Engineer: What is the target, and what is its binding site like?

Analyst: It is a reverse transcriptase zinc-binding domain-containing protein from finger millet, Eleusine coracana subsp. coracana, possibly just one domain of it. The site spans helices and loops rich in aromatic and basic side chains.

Engineer: The target sequence is: MKPCFWGRCILSLIRESGRVGRLPKCRFFLWLVAHDRCWTADRLAHRGLEHPEKCPLCDQEDETIDHILVSCVFARQFWFSLLRQVGLQQLSPLPDNKCFMEWWKMASEAAGGLTSRGLNTLIILGAWILWNHRNRCVFDGVSPSLAAALVQAGEERYLWELAGAKGFILFDSPAP

The starting design, a 77-residue minibinder, is: DEELEDLEFMLASMTAIMAESGASEEQQEEANRLMDEKIERYKNGESMDDLLDEFFDEMFDIYMDTSKGRRKFLKFM

Predicted structure:
């Protein structure tokens, strides 16, 4: 079955968000997310390979890409904190949100208008940070840290803004 | 053709990650050959999704023959 309309548009959304740091890997990651091809534990197990026993961020549930990005308690805390920084905490994933792409679509539609462009860029950033944090936990033995992930998100947002990322300006710029 | 652009982007991105992860020159040449093959098969009517699934498995098999290579590759995915 083809990805939903939102998933098929993901590369267009990334292109519209402007230049992002680590662009090829971030674009590649998000395309994999949209097409359910990320090599999380469930995909590794399908090929008979060694994989983490539980989600490396929460240590409570099996790892899938939707768990890592939206339903994991660590991810939900991360999104709430990140979205609160821009006054959009009401759009944070709820415990019954189980599909990252569906949550993203609903949040973007709820934000509407120009705010949705900034939200989409922030969600792209946040997903990238969650994935990198997960990889540090898996491959570098780092313990999960919400504070570290949020610091990293802030640093990466600043770099993306310097590189001309569109949409973030909508959160920071009351009209002169 | 946006679908062809997406296919080319995905193939090129995987190949670049492979090169950054320490793939030998011979492995990179094989990846480039497979990439060109997938592009030609797409132009002849084959499904992008099927071609990418095949390509990802081929890249995994080419690069993932050791636990060290596998670790580096998966870290950058």

How should I read the comparisons?

Analyst: All structures and effects on binding are computed, with each verdict resting on a structure prediction model's assessment of the interface. Each variant is built on the incumbent, the best design so far, and compared with it.

Engineer: Take Phe56Ile, in binder helix 3, where the phenylalanine rests against target Leu32 and Arg37.

Analyst: Predicted affinity is about the same, so the starting design stays. The isoleucine touches target Trp31 instead, and one packing arrangement may compensate for the other.

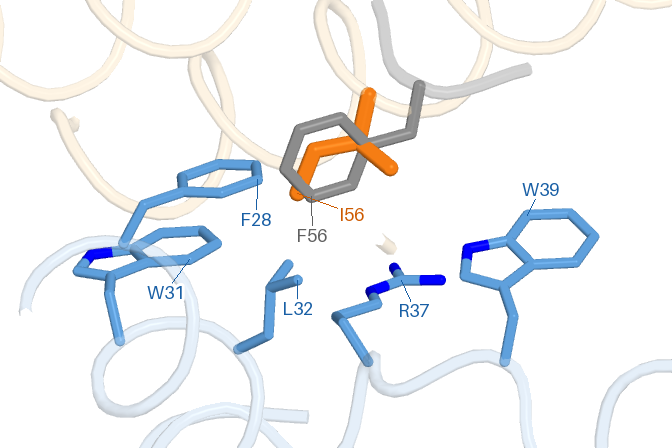
Phe56Ile near target Phe28, Trp31, Leu32, Arg37 and Trp39, with the old side chain gray, the new one orange and target residues blue. Dashes in these pictures mark polar contacts in a single prediction; some don't hold up in repeat predictions, and the text doesn't count them.

Engineer: What about Asp53Glu? This helix 3 aspartate lies against target Arg37 and forms a salt bridge with it.

Analyst: It ranks about level and is not kept. Glutamate preserves the bridge but not the packing, and binder Ser13 loses touch with target Phe28. The shared negative charge probably matters more than length here.

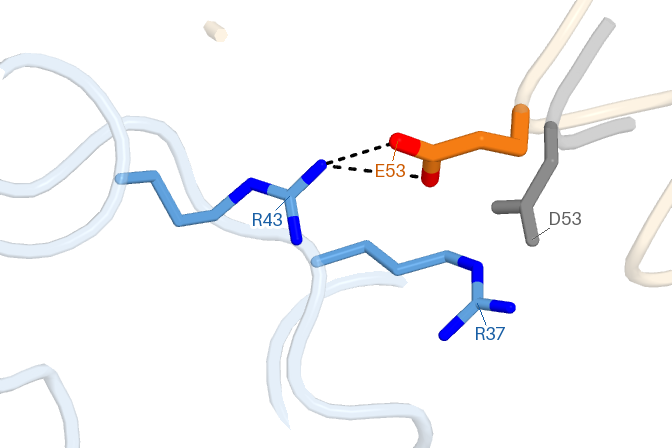
Asp53Glu with target Arg37 and Arg43.

Engineer: And Ala16Glu/Ser47Asp? Neither Ala16 in helix 1 nor Ser47 in a loop contacts the target steadily.

Analyst: The pair is expected to enhance affinity and becomes the incumbent. Glu16 meets target Pro24, Asp47 forms a salt bridge with target Lys2, and binder Asp49 gains contact with target Met1 and Lys2. Extending the interface plausibly helps, though neither change can be credited alone.

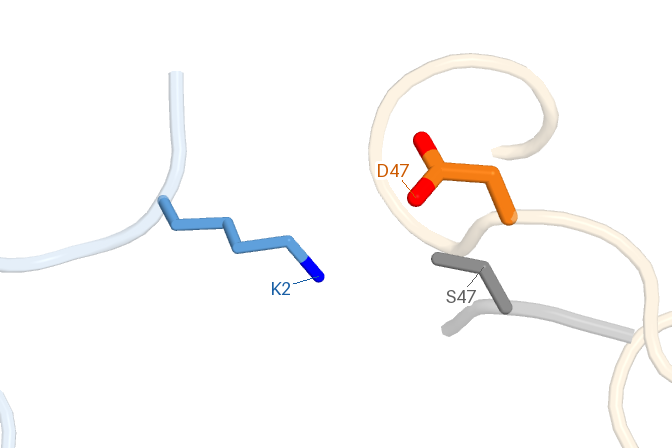
Ser47Asp with target Lys2.

Engineer: How does Asp49Gln/Asp57Glu fare? Both sit in helix 3. Asp49 lies against target Met1 and Lys2, hydrogen-bonding to their backbone, while its own backbone bonds to target Arg37. Asp57 pairs with target Arg47.

Analyst: Predicted affinity falls, and the incumbent stands. Gln49 touches target Pro3 and hydrogen-bonds to His35, while Glu57 bridges to target Arg43 and Arg47. Losing the hold on the target's N-terminus may outweigh these gains, but the changes are not separated.

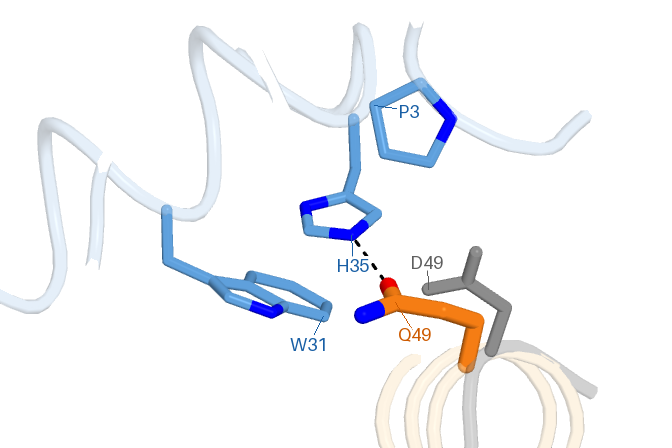
Asp49Gln with target Pro3, Trp31 and His35, the old binder laid onto the new pose.

Engineer: Consider Asp49Lys/Met77Asp. Asp49 has those same contacts, while the binder's terminal Met77 touches target Phe28 and makes a backbone-to-backbone hydrogen bond with Trp39.

Analyst: This ranks lower and is dropped. The variant cannot be placed reliably, so its contacts explain nothing. Lysine near a basic N-terminus or aspartate beside aromatic rings could each be unfavorable.

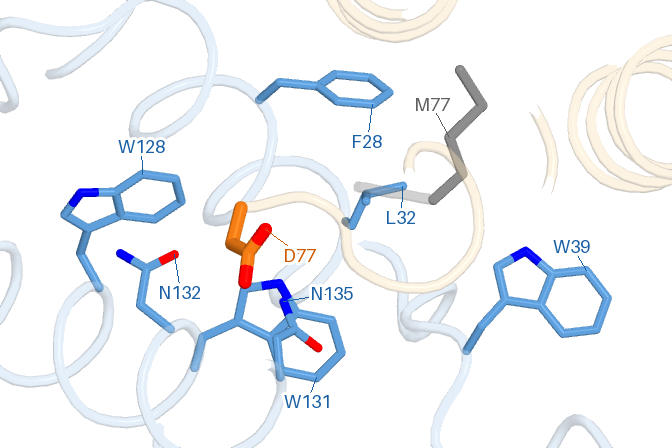
Met77Asp near target Phe28, Leu32, Trp39 and Trp131, the variant laid onto the earlier design's pose.

Engineer: What of Asp57Thr/Phe76Tyr? Asp57 bridges to target Arg47, and Phe76, in helix 4, leans on target Lys25 and Trp128.

Analyst: The combination is expected to reduce affinity, so neither change stays. Its binding arrangement is uncertain. Threonine removes a charge and tyrosine adds a hydroxyl, but I cannot assign the loss to either.

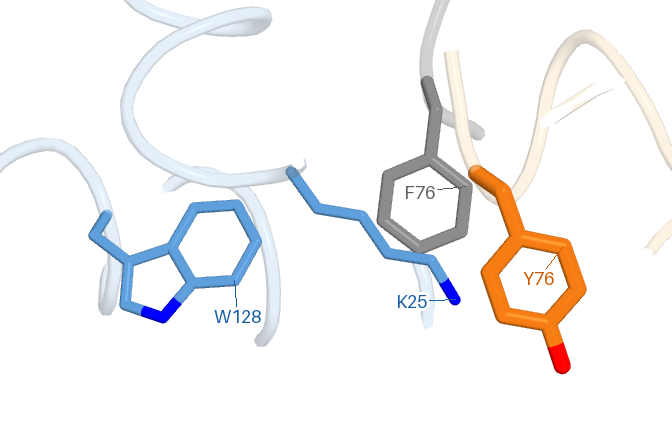
Phe76Tyr with target Lys25 and Trp128.

Engineer: Now Phe60Glu. This helix 3 ring sits against target Trp39, Arg47 and Leu49.

Analyst: Predicted affinity rises sharply, and the change joins the incumbent. Glu60 still touches Trp39 and forms salt bridges with target Arg37 and Arg43. The pose shifts: binder Glu2, Asp6 and Phe9 gain contacts with target Arg15, Arg27 and Pro24 respectively, while binder Asp49 gives up contacts at the target's N-terminus. An acid probably suits this arginine cluster better than a neutral ring does.

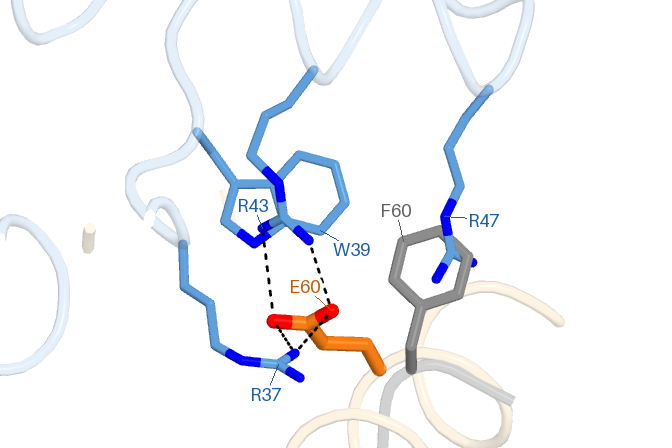
Phe60Glu with target Arg37, Trp39, Arg43 and Arg47, the old binder laid onto the new pose.

Engineer: What happens with Met10Arg? The methionine, in helix 1, nestles among target Leu11, Phe28 and Trp31.

Analyst: It ranks far lower, so methionine remains. Arginine reaches Leu11 and Trp31 but not Phe28, and binder Glu2 loses its salt bridge to target Arg15. This hydrophobic patch likely accommodates a charge poorly.

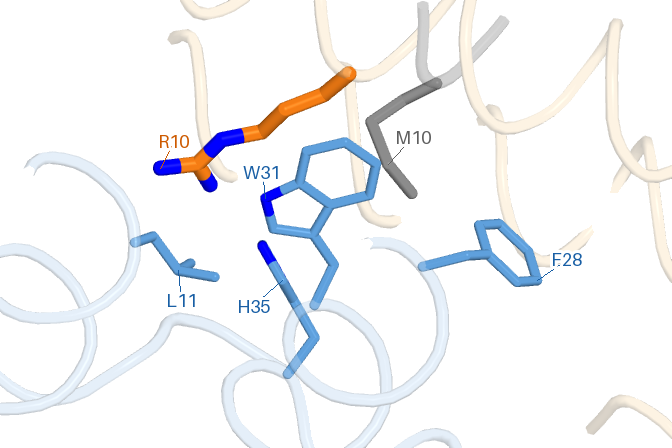
Met10Arg with target Leu11, Phe28, Trp31 and His35.

Engineer: And Leu52Tyr, where the helix 3 leucine touches target Trp31?

Analyst: Predicted affinity falls steeply, and the incumbent is unchanged. Tyrosine contacts Trp31 and also target His35, but binder Phe9 and Phe56 both lose target Phe28. The bulkier ring may disturb the surrounding packing.

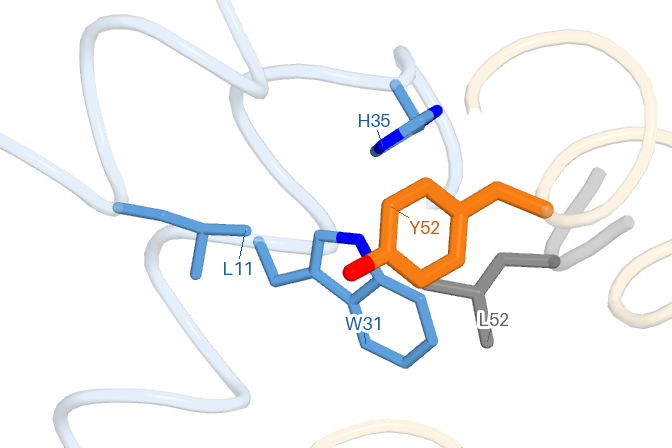
Leu52Tyr with target Leu11, Trp31 and His35.

Engineer: How about Glu60Asn? The glutamate bridges to target Arg37 and Arg43 and rests on Trp39.

Analyst: That is expected to reduce affinity greatly, so Glu60 stays. Asparagine keeps the Trp39 contact but forms neither bridge. Since both neutral residues, phenylalanine and asparagine, rank well below glutamate, charge looks important here, perhaps along with reach.

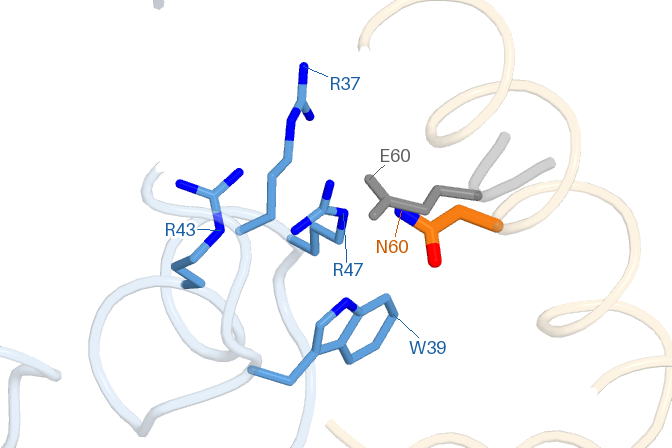
Glu60Asn with target Arg37, Trp39, Arg43 and Arg47.

Engineer: Take Lys75Asp, in helix 4. The lysine lies along target Phe139.

Analyst: The variant ranks lower and is set aside. Aspartate finds a salt bridge with target Arg136 but leaves Phe139, and binder Leu74 loses target Leu44. The bridge apparently does not repay the lost packing, and the acid may be unwelcome near target Asp140.

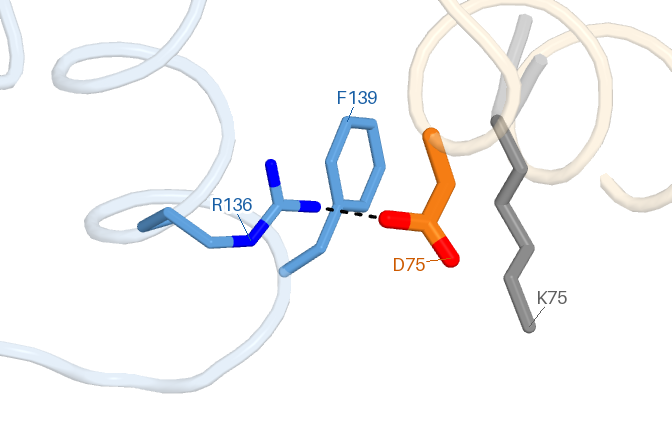
Lys75Asp with target Arg136 and Phe139.

Engineer: What does Lys75Gly do, starting from that same Phe139 contact?

Analyst: Predicted affinity falls a long way, and lysine is retained. Glycine makes only a backbone hydrogen bond to target Asn135, and binder helix 1 loses some contacts. With no side chain it cannot cover Phe139, and its flexibility may loosen the helix.

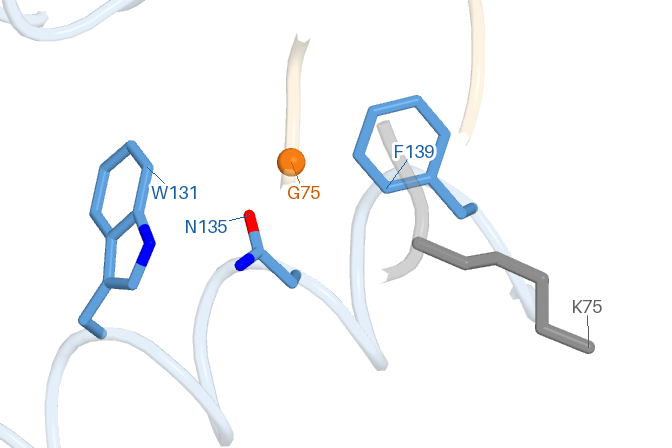
Lys75Gly with target Trp131, Asn135 and Phe139, the old binder laid onto the new pose.

Engineer: And Phe56Leu? In the incumbent, this ring touches target Phe28, Trp31, Leu32 and Arg37.

Analyst: It is expected to reduce affinity and is not adopted. Leucine keeps only Arg37, while binder Phe9 and Ser13 lose target Phe28. Isoleucine is tolerated in the starting design, so a ring is not always required. The difference may reflect side-chain shape, or the ring's broader role in the shifted pose.

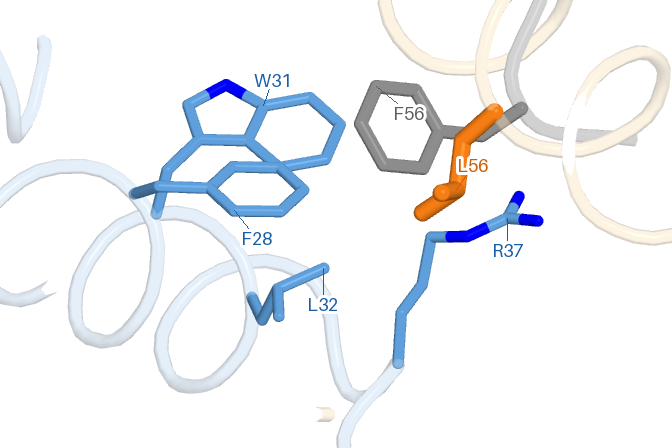
Phe56Leu with target Phe28, Trp31, Leu32 and Arg37.

Engineer: What about Lys75Arg, replacing the lysine that lies on target Phe139?

Analyst: It ranks far higher and becomes the incumbent. Arginine keeps the Phe139 contact and adds a salt bridge to target Asp140. Elsewhere, binder Arg71 hydrogen-bonds to the Phe139 backbone, binder Glu60 hydrogen-bonds to target Trp39, and binder Asp65 pairs with target Arg47. Arginine's length and broad charged tip likely let it engage ring and acid together more effectively than lysine.

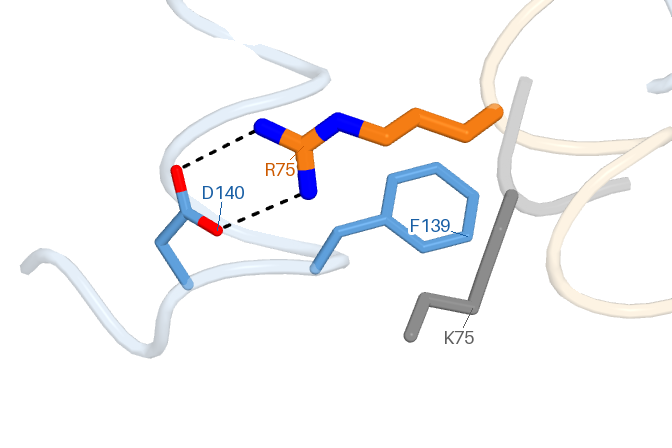
Lys75Arg with target Phe139 and Asp140.

Engineer: How does Met77Leu compare? The methionine now touches target Phe28, Leu32 and Trp39, and its backbone bonds to that of Trp39.

Analyst: Predicted affinity falls sharply, so Met77 stays. Leucine touches target Phe28, Phe29, Leu32 and Trp131, and its backbone bonds to target Asn135, but it leaves Trp39. Binder Glu60 also loses its Trp39 hydrogen bond, and binder Asp65 its bridge to target Arg47. Flexible, unbranched methionine may seat the binder's tail in a way leucine cannot.

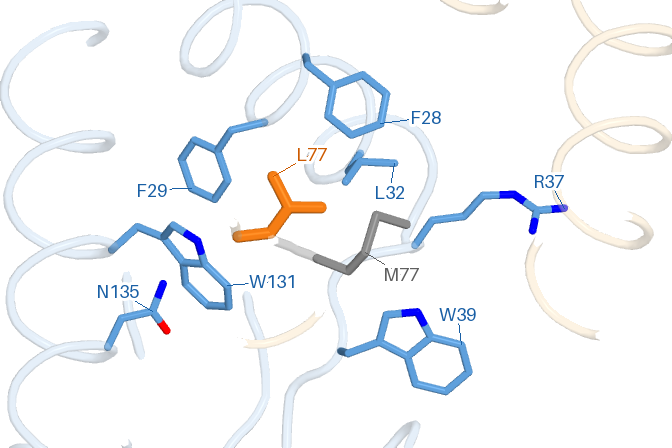
Met77Leu with target Phe28, Phe29, Leu32, Trp39, Trp131 and Asn135.

Engineer: Which design is best overall?

Analyst: The one carrying Ala16Glu/Ser47Asp/Phe60Glu/Lys75Arg. It ranks far above the start and has a confidently predicted interface, although Glu16 and Asp47 show no steady target contact in its pose.

Its sequence is: DEELEDLEFMLASMTEIMAESGASEEQQEEANRLMDEKIERYKNGEDMDDLLDEFFDEMEDIYMDTSKGRRKFLRFM

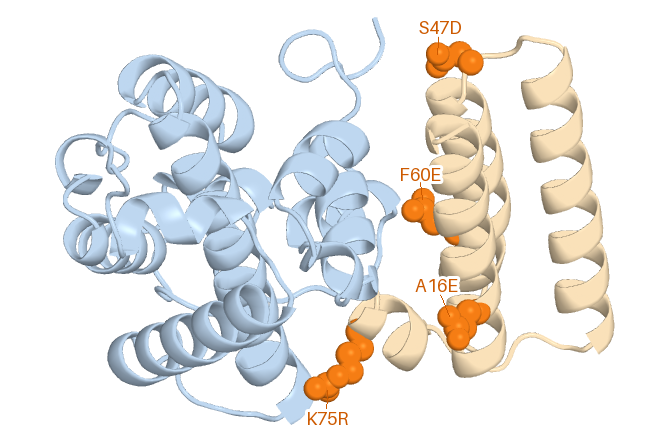
The whole final complex, with the target pale blue, the binder pale orange and side chains that differ from the start as orange spheres.

Engineer: So what does this target want from a binder?

Analyst: The predictions favor a hydrophobic center bordered by complementary charges. Binder Phe9, Met10, Ile17, Leu52 and Phe56 cover the patch around target Phe28 and Trp31, while binder Met64, Leu74 and Met77 gather around target Trp39.

Acids suit the target's arginines. Binder Glu60 is the clearest case, supported by Glu2 and Asp6 in helix 1 and Asp53, Asp57, Asp61 and Asp65 in helix 3. Binder position 75 favors arginine, which meets both target Phe139 and Asp140.

The predictions argue against arginine at binder position 10, tyrosine at 52, a neutral residue at 60, and aspartate or glycine at 75. Even conservative swaps to leucine at 56 or 77 lower predicted affinity, so side-chain shape appears to matter alongside hydrophobicity.